# Reshaping a minibinder for blasticidin-S deaminase

Blasticidin-S deaminase is an enzyme that inactivates the antibiotic blasticidin S. Our target comes from Actinomycetes, and its sequence may represent just one domain of the protein.

Target sequence: MTTLSFVAATELAATLGDDPNHTVAAAALGLNGNIYAGVNNHHFNGGPCAELVVLGVAARAHAGNLATMVAVGDGGRGVISPCGRCRQVMLDQHPDICVLVPLDD

The binder has 64 residues and starts from this sequence: QFLEFEIPLGGRTVTVPMEVEESDAREVRRMIERIKRAPSVSEKRRLLRELQERFGQVIVAIPN

This is the structural model for those sequences.
Amino acid sequence: MTTLSFVAATELAATLGDDPNHTVAAAALGLNGNIYAGVNNHHFNGGPCAELVVLGVAARAHAGNLATMVAVGDGGRGVISPCGRCRQVMLDQHPDICVLVPLDD
Amino acid sequence: QFLEFEIPLGGRTVTVPMEVEESDAREVRRMIERIKRAPSVSEKRRLLRELQERFGQVIVAIPN
């Protein structure tokens, strides 16, 4: 169910305080029914987006295929689209994954 | 409150999750039914933007 990853990412994002190092939460729903979540590491040298952290968490848990991915920004920013790096990594590792994105950017 | 809608859009059905105020849920559901009945993709998109302006971010699930 698509809403489960959205709920998890939204709830995790709400725990992000005023911390410039961790500004985005993401969550994925596995085909196994489990949720995998994580937060970004923000850095000008290209620290990992929240989606990439989630992929590592899921891999560690031996999740297999992921059905959905969503990222939610801090401070009430809502859902944000994945960057190009994250889209490419997801395409390569989870070619059937759906992403939750804003209606319009 | 977290809601999830299935909307026919062109030749496919698009899943639309939303977080809305509990007091708005009935009106949001009515507008979703209006969107489902709209005669064209462009009219559905216009109504989805109106929904977003009034009630909160509209999100769509799409293939990566």

The target's site combines an N-terminal helix bearing Thr2, Thr3, Phe6, Val7 and Thr10, a loop holding Gly78 and Val79, a helix with Arg87 and Met90, and a largely strand-like stretch from Ile97 to Asp104. The binder's third strand and flanking loops run along that stretch, joined to it by backbone hydrogen bonds. Its first two strands meet the N-terminal helix, while its second helix reaches the target's Leu103 and Asp104.

All structures and outcomes here are computed estimates, which only experiments could confirm. Each round makes one mutation in the current lead, at first the starting binder, and the mutation is carried forward only if it ranks better.

## p.Met18Ile

What happens when Met18, on the binder's second strand, becomes isoleucine? The design ranks far worse. Methionine only grazes the target's Phe6, and isoleucine makes no lasting contact. Meanwhile, the binder's Phe2 trades the target's Thr10 for Thr3, and its Glu4 gains a hydrogen bond to Thr2. So little direct contact hardly explains the drop, but the branched side chain may alter how the binder's strands sit.

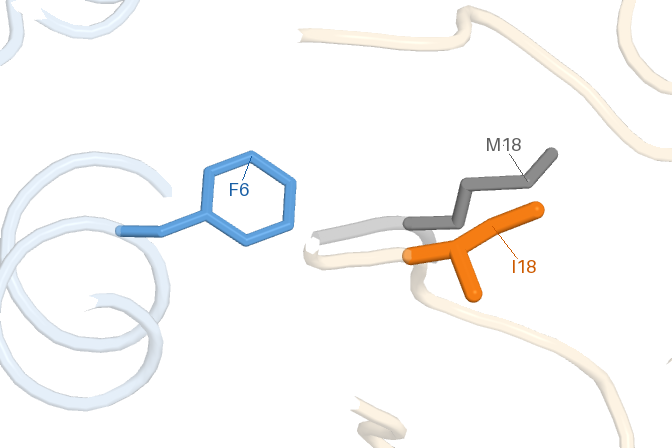
Binder p.Met18Ile near the target's Phe6, with the old side chain gray, the new one orange and target residues blue. In every panel, a dashed line is a polar contact in that particular model; some don't hold up in repeat predictions, and the text doesn't count them.

## p.Pro17Lys

How does lysine fare in place of Pro17 on the same strand? It ranks far worse. Proline rests against the target's Phe6 and Leu100, whereas the lysine variant cannot be placed reliably on the target. There are no new contacts to read, though a long, charged side chain is plausibly a poor match for this hydrophobic patch.

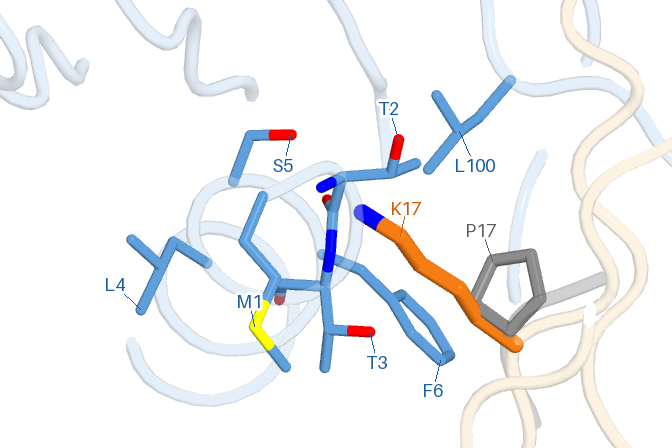
Binder p.Pro17Lys laid onto the earlier design's pose, with the target's Met1 through Phe6 and Leu100.

## p.Ala61Met

What does methionine do at Ala61, on the binder's third strand? The design ranks better, making this the current lead. Alanine reaches only the target's Leu100. Methionine keeps that contact and extends to Thr2 and Cys98, so its flexible, nonpolar chain probably covers surface that a methyl group leaves open.

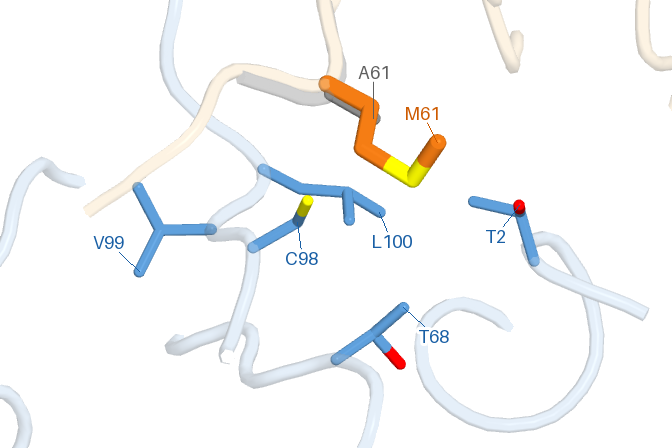
Binder p.Ala61Met with the target's Thr2, Thr68, Cys98, Val99 and Leu100.

## p.Ile62Leu

Does it matter if the neighboring Ile62 becomes leucine? The ranking stays about the same, so isoleucine remains. Both residues form a backbone hydrogen bond with the target's Val99 and touch Val101. Leucine gives up the side-chain contact with Val99, which apparently matters little.

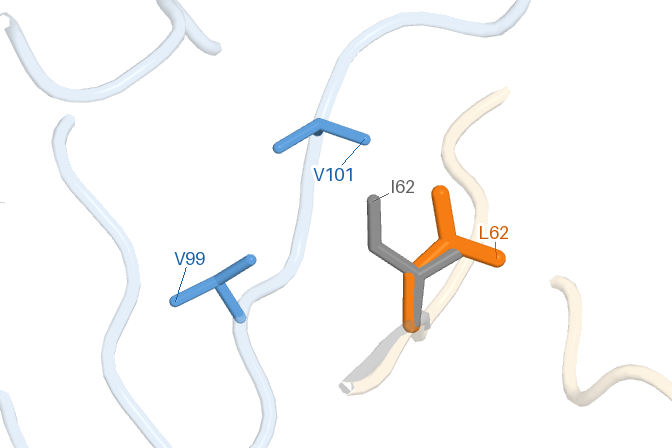
Binder p.Ile62Leu beside the target's Val99 and Val101.

## p.Asn64Gly

What if the binder ends in glycine instead of Asn64? This version ranks worse. Asparagine hydrogen-bonds to the backbone of the target's Arg87 and nestles against Met90, Ile97 and Val99. Glycine keeps only the backbone hydrogen bond with Ile97, and the binder's Ile62 also loses its packing against Val99. The asparagine side chain seems to help secure this end of the binder.

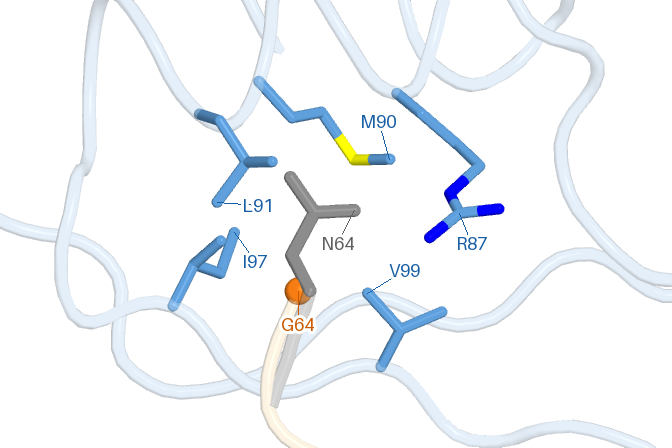
Binder p.Asn64Gly among the target's Arg87, Met90, Leu91, Ile97 and Val99.

## p.Ile62Trp

How does the binder's position 62 respond to tryptophan? The result ranks far worse. The backbone hydrogen bond to the target's Val99 survives, but isoleucine's side-chain contacts with Val99 and Val101 disappear, and the binder's Asn64 loses touch with Met90. The large ring probably fits poorly here and disturbs the nearby end of the chain.

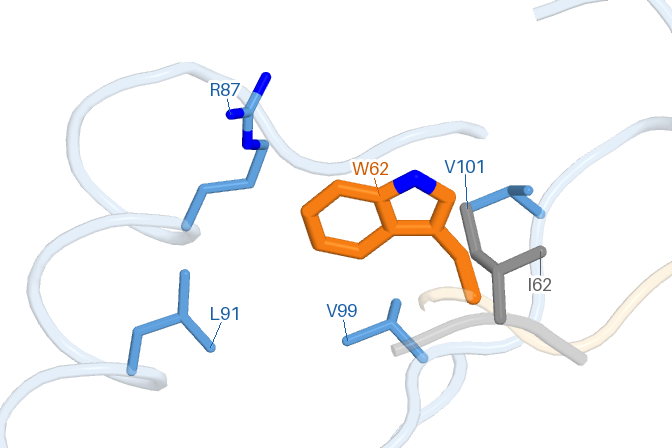
Binder p.Ile62Trp with the target's Arg87, Leu91, Val99 and Val101.

## p.Val60Trp

And what about tryptophan at Val60, earlier in the third strand? This mutant ranks far worse than the current lead. Valine's backbone hydrogen-bonds to the target's Val101, as part of the pairing between the two chains. With tryptophan, the prediction finds no dependable binding arrangement. The ring may be too bulky to let the strands meet, though no contacts are available to check that idea.

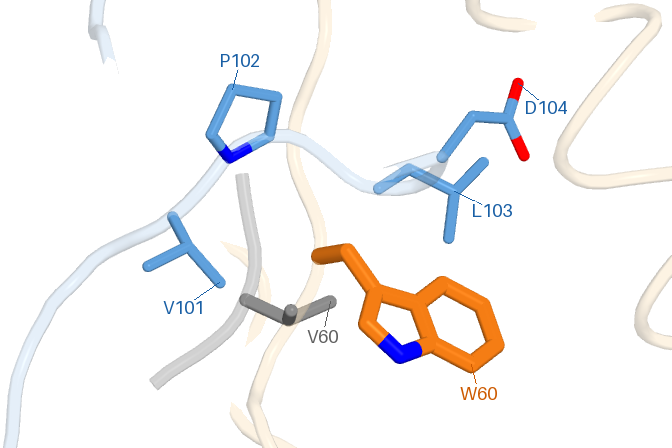
Binder p.Val60Trp laid onto the earlier design's pose, beside the target's Val101 through Asp104.

## p.Glu19Met

What comes of replacing Glu19, on the binder's second strand, with methionine? The design ranks far worse. Both side chains lie against the target's Phe6, but the surroundings shift. The binder's Phe2 leaves the target's Thr10, its Thr15 leaves Thr2, and its Pro17 swaps Leu100 for Thr3, while its Glu4 gains a hydrogen bond to Thr2. Methionine looks like a natural partner for an aromatic ring, yet here it seems to unsettle the wider fit against the helix.

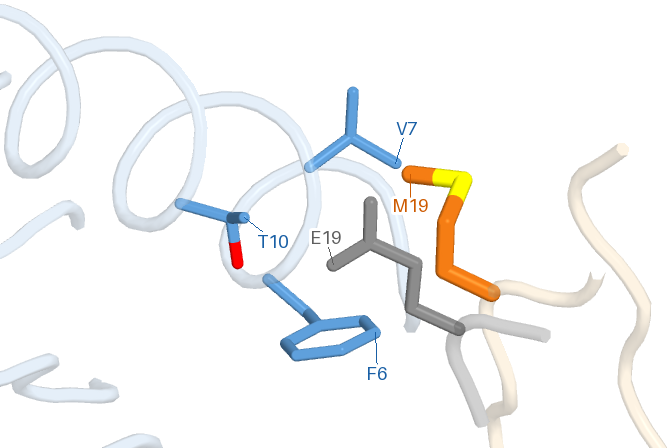
Binder p.Glu19Met near the target's Phe6, Val7 and Thr10.

## p.Asn64Phe

How does phenylalanine compare with the binder's terminal Asn64? It ranks worse. The ring keeps the contacts with the target's Met90, Ile97 and Val99 and spreads onto Arg87 and Leu91, and the backbone bond to Ile97 holds. However, the hydrogen bond to Arg87's backbone is gone, as is the packing of the binder's Ile62 against Val99. Glycine also lacks that Arg87 bond, which suggests it is worth more than added hydrophobic contact.

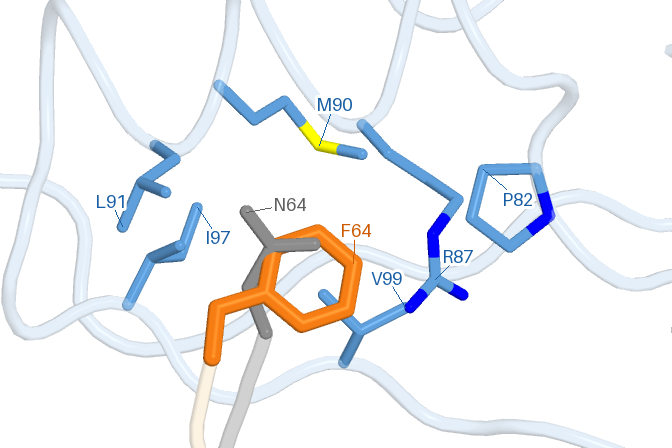
Binder p.Asn64Phe among the target's Pro82, Arg87, Met90, Leu91, Ile97 and Val99.

## p.Pro17Val

What does valine make of the binder's position 17? It ranks better and joins Met61 in the current lead. Like proline, it touches the target's Phe6, but it contacts Thr3 in place of Leu100. The binder's Glu4 moves a hydrogen bond from Thr3 to Thr2 and settles against that residue, its Met61 lets go of Thr2, and its Asn64 gains packing against Arg87. Valine favors strands and, unlike lysine, is compact and nonpolar, which may let this part of the binder sit more comfortably.

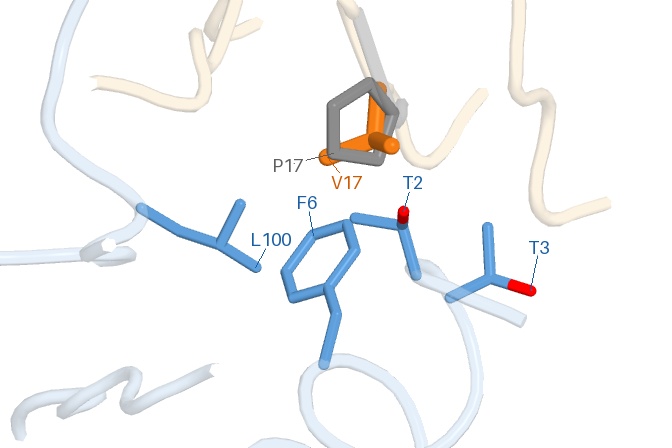
Binder p.Pro17Val with the target's Thr2, Thr3, Phe6 and Leu100.

## p.Glu4Gly

What follows when Glu4, on the binder's first strand, becomes glycine? The design ranks about level, and glutamate stays. Glutamate lies against the target's Thr2 and Thr3, hydrogen-bonding to both backbones and to the Thr2 side chain. Glycine merely brushes Thr3. Those bonds may offer little net benefit because water can satisfy the same groups.

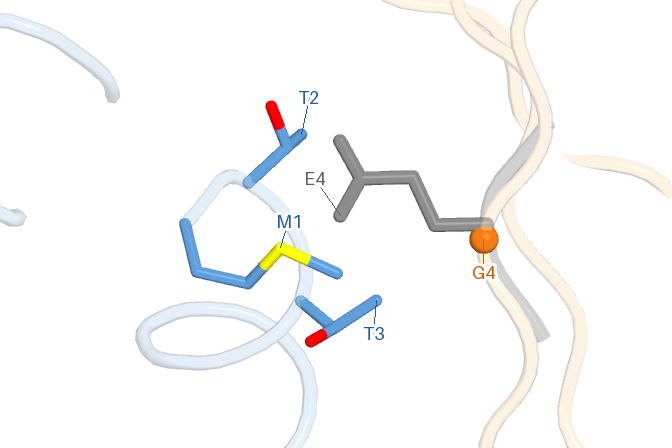
Binder p.Glu4Gly next to the target's Met1, Thr2 and Thr3.

## p.Gln57Leu

How does leucine do at Gln57, in the loop before the binder's third strand? It ranks far worse. Glutamine fits against the target's Gly78 and Val79 and hydrogen-bonds to the Val79 backbone. Leucine has no amide to make that bond and only skims Gly78, Val79 and Pro102. This target loop appears to need a polar partner that can reach its backbone.

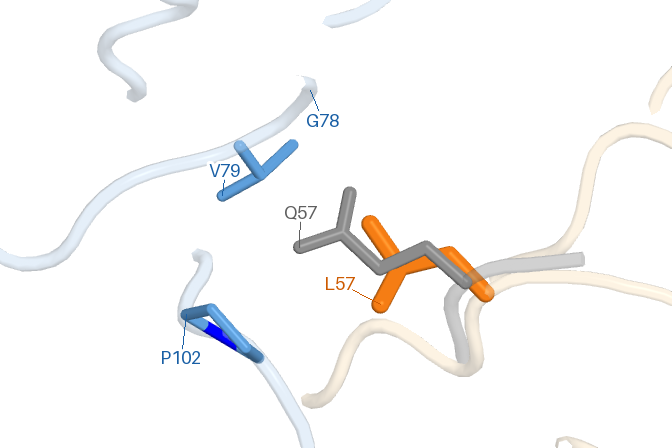
Binder p.Gln57Leu near the target's Gly78, Val79 and Pro102.

## p.Val60Ile

What changes with isoleucine at the binder's Val60? The ranking is essentially unchanged, so valine is kept. The backbone hydrogen bond with the target's Val101 persists, while the side chain shifts its contact from Leu103 to Val101. Given the tryptophan result, this position seems to accept modest growth but not a large ring.

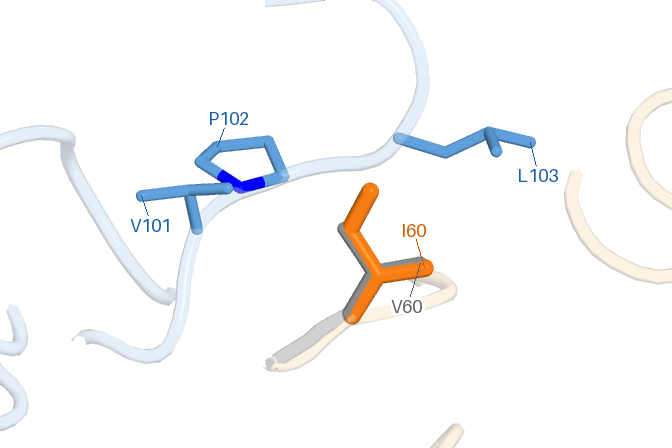
Binder p.Val60Ile beside the target's Val101, Pro102 and Leu103.

## p.Ile62Ala

What if the binder's Ile62 shrinks to alanine? The two designs rank about equally, and the current lead stands. Alanine loses the side-chain contacts with the target's Val99 and Val101 but keeps the backbone bond to Val99. Tryptophan loses those same contacts, so its penalty more likely comes from bulk than from missing packing.

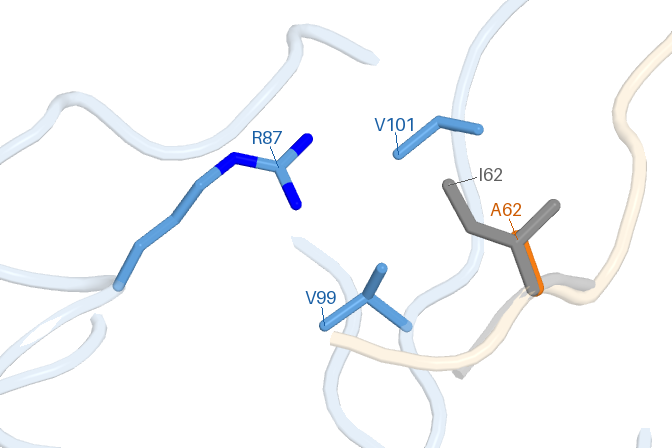
Binder p.Ile62Ala with the target's Arg87, Val99 and Val101.

## p.Gln52Tyr

What is the effect of tyrosine at Gln52, in the binder's second helix? The design ranks worse. Glutamine has only glancing contact with the target's Leu103 and Asp104, and tyrosine just grazes Asp104. The clearer change is nearby, where the binder's Arg49 loses its salt bridge to Asp104. The ring may interfere with that charge pair while offering little in return.

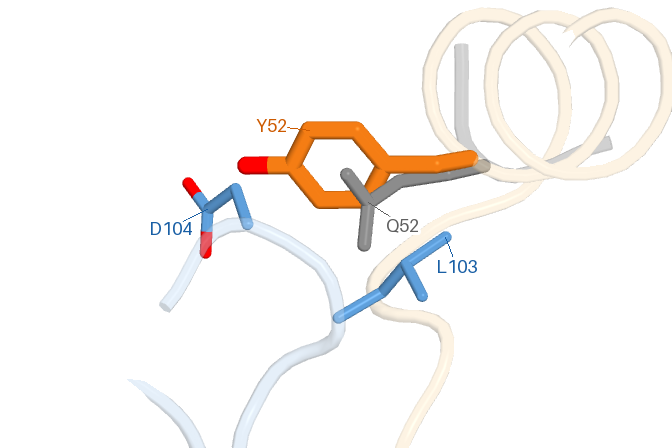
Binder p.Gln52Tyr near the target's Leu103 and Asp104.

## p.Met18Asp

How does aspartate fare at the binder's Met18? It ranks far worse. Methionine's faint contact with the target's Phe6 vanishes, the binder's Phe2 comes away from Thr10, its Thr15 from Thr2, and its Glu19 from Phe6. Since isoleucine also does badly, charge cannot be the whole story. Methionine may support the binder's own structure, holding its neighbors against the target's helix.

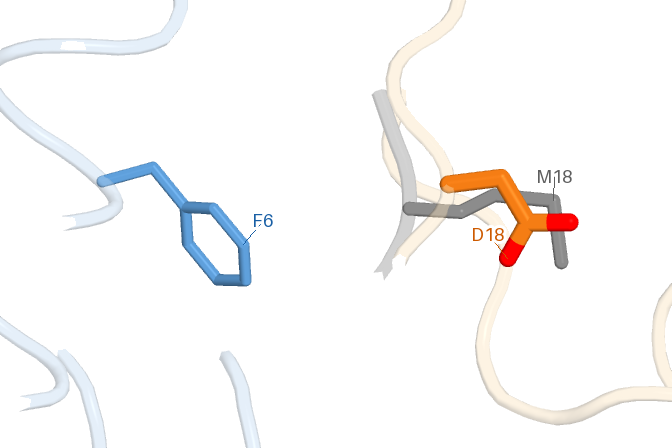
Binder p.Met18Asp near the target's Phe6.

## p.Pro63Lys

What does lysine do at Pro63, on the binder's third strand? The ranking hardly moves, and proline is retained. Proline lightly brushes the target's Ile97, Cys98 and Val99, and lysine is similarly loose against Ile97 and Cys98. Neither side chain appears to contribute much to the interface.

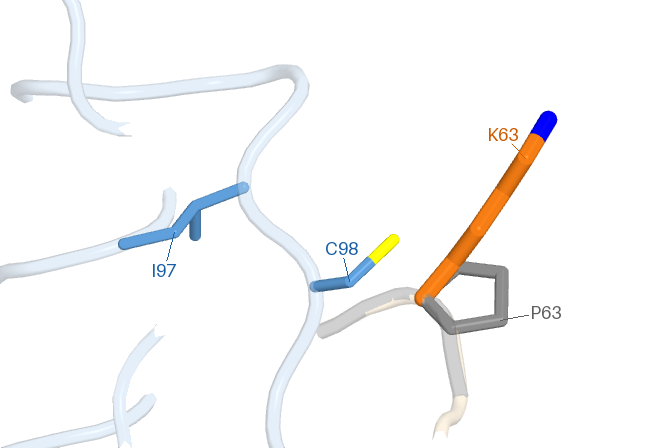
Binder p.Pro63Lys beside the target's Ile97 and Cys98.

## The best design and what the target wants

The best design carries p.Pro17Val and p.Ala61Met. It ranks better than the starting binder, and its interface is predicted with confidence.

Its sequence is: QFLEFEIPLGGRTVTVVMEVEESDAREVRRMIERIKRAPSVSEKRRLLRELQERFGQVIVMIPN

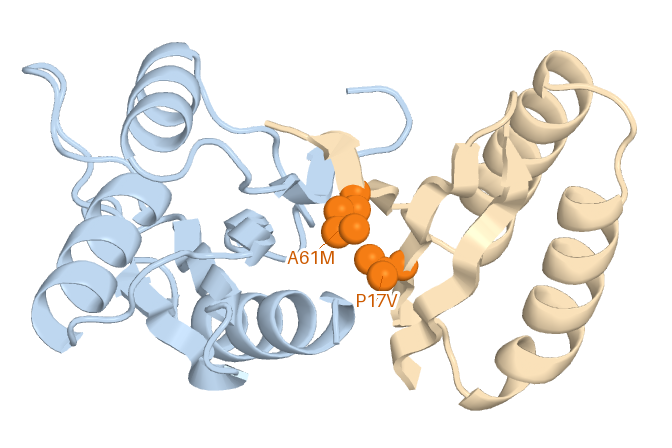
The whole final complex, with the target pale blue, the binder pale orange and the side chains that differ from the start as orange spheres.

The predictions favor a binder that pairs with the target's strand, through backbone hydrogen bonds from binder positions 58, 60, 62 and 64 to the target's Leu103, Val101, Val99 and Ile97. Valine or isoleucine suits position 60, and isoleucine, leucine or alanine suits 62, while tryptophan is disfavored at both. Between them, position 61 prefers methionine's longer reach over the target's Cys98 and Leu100.

At either end of that pairing, the models favor amide side chains that bond to the target's backbone: the binder's Gln57 to Val79, and its Asn64 to Arg87. The hydrophobic replacements tried there rank worse, even when they touch more of the target.

Around the target's Phe6, the predicted interface draws on the binder's Phe2, Val17, Glu19 and Ile59, although positions 2 and 59 are untested. Position 17 does best with compact, nonpolar valine and poorly with lysine. Met18 and Glu19 are best left alone, since each replacement comes with lost contacts along the target's helix. The binder's Glu4 and Pro63 look more forgiving. Finally, the predictions favor keeping the salt bridge from the binder's Arg49 to the target's Asp104, and avoiding a bulky tyrosine nearby at binder position 52.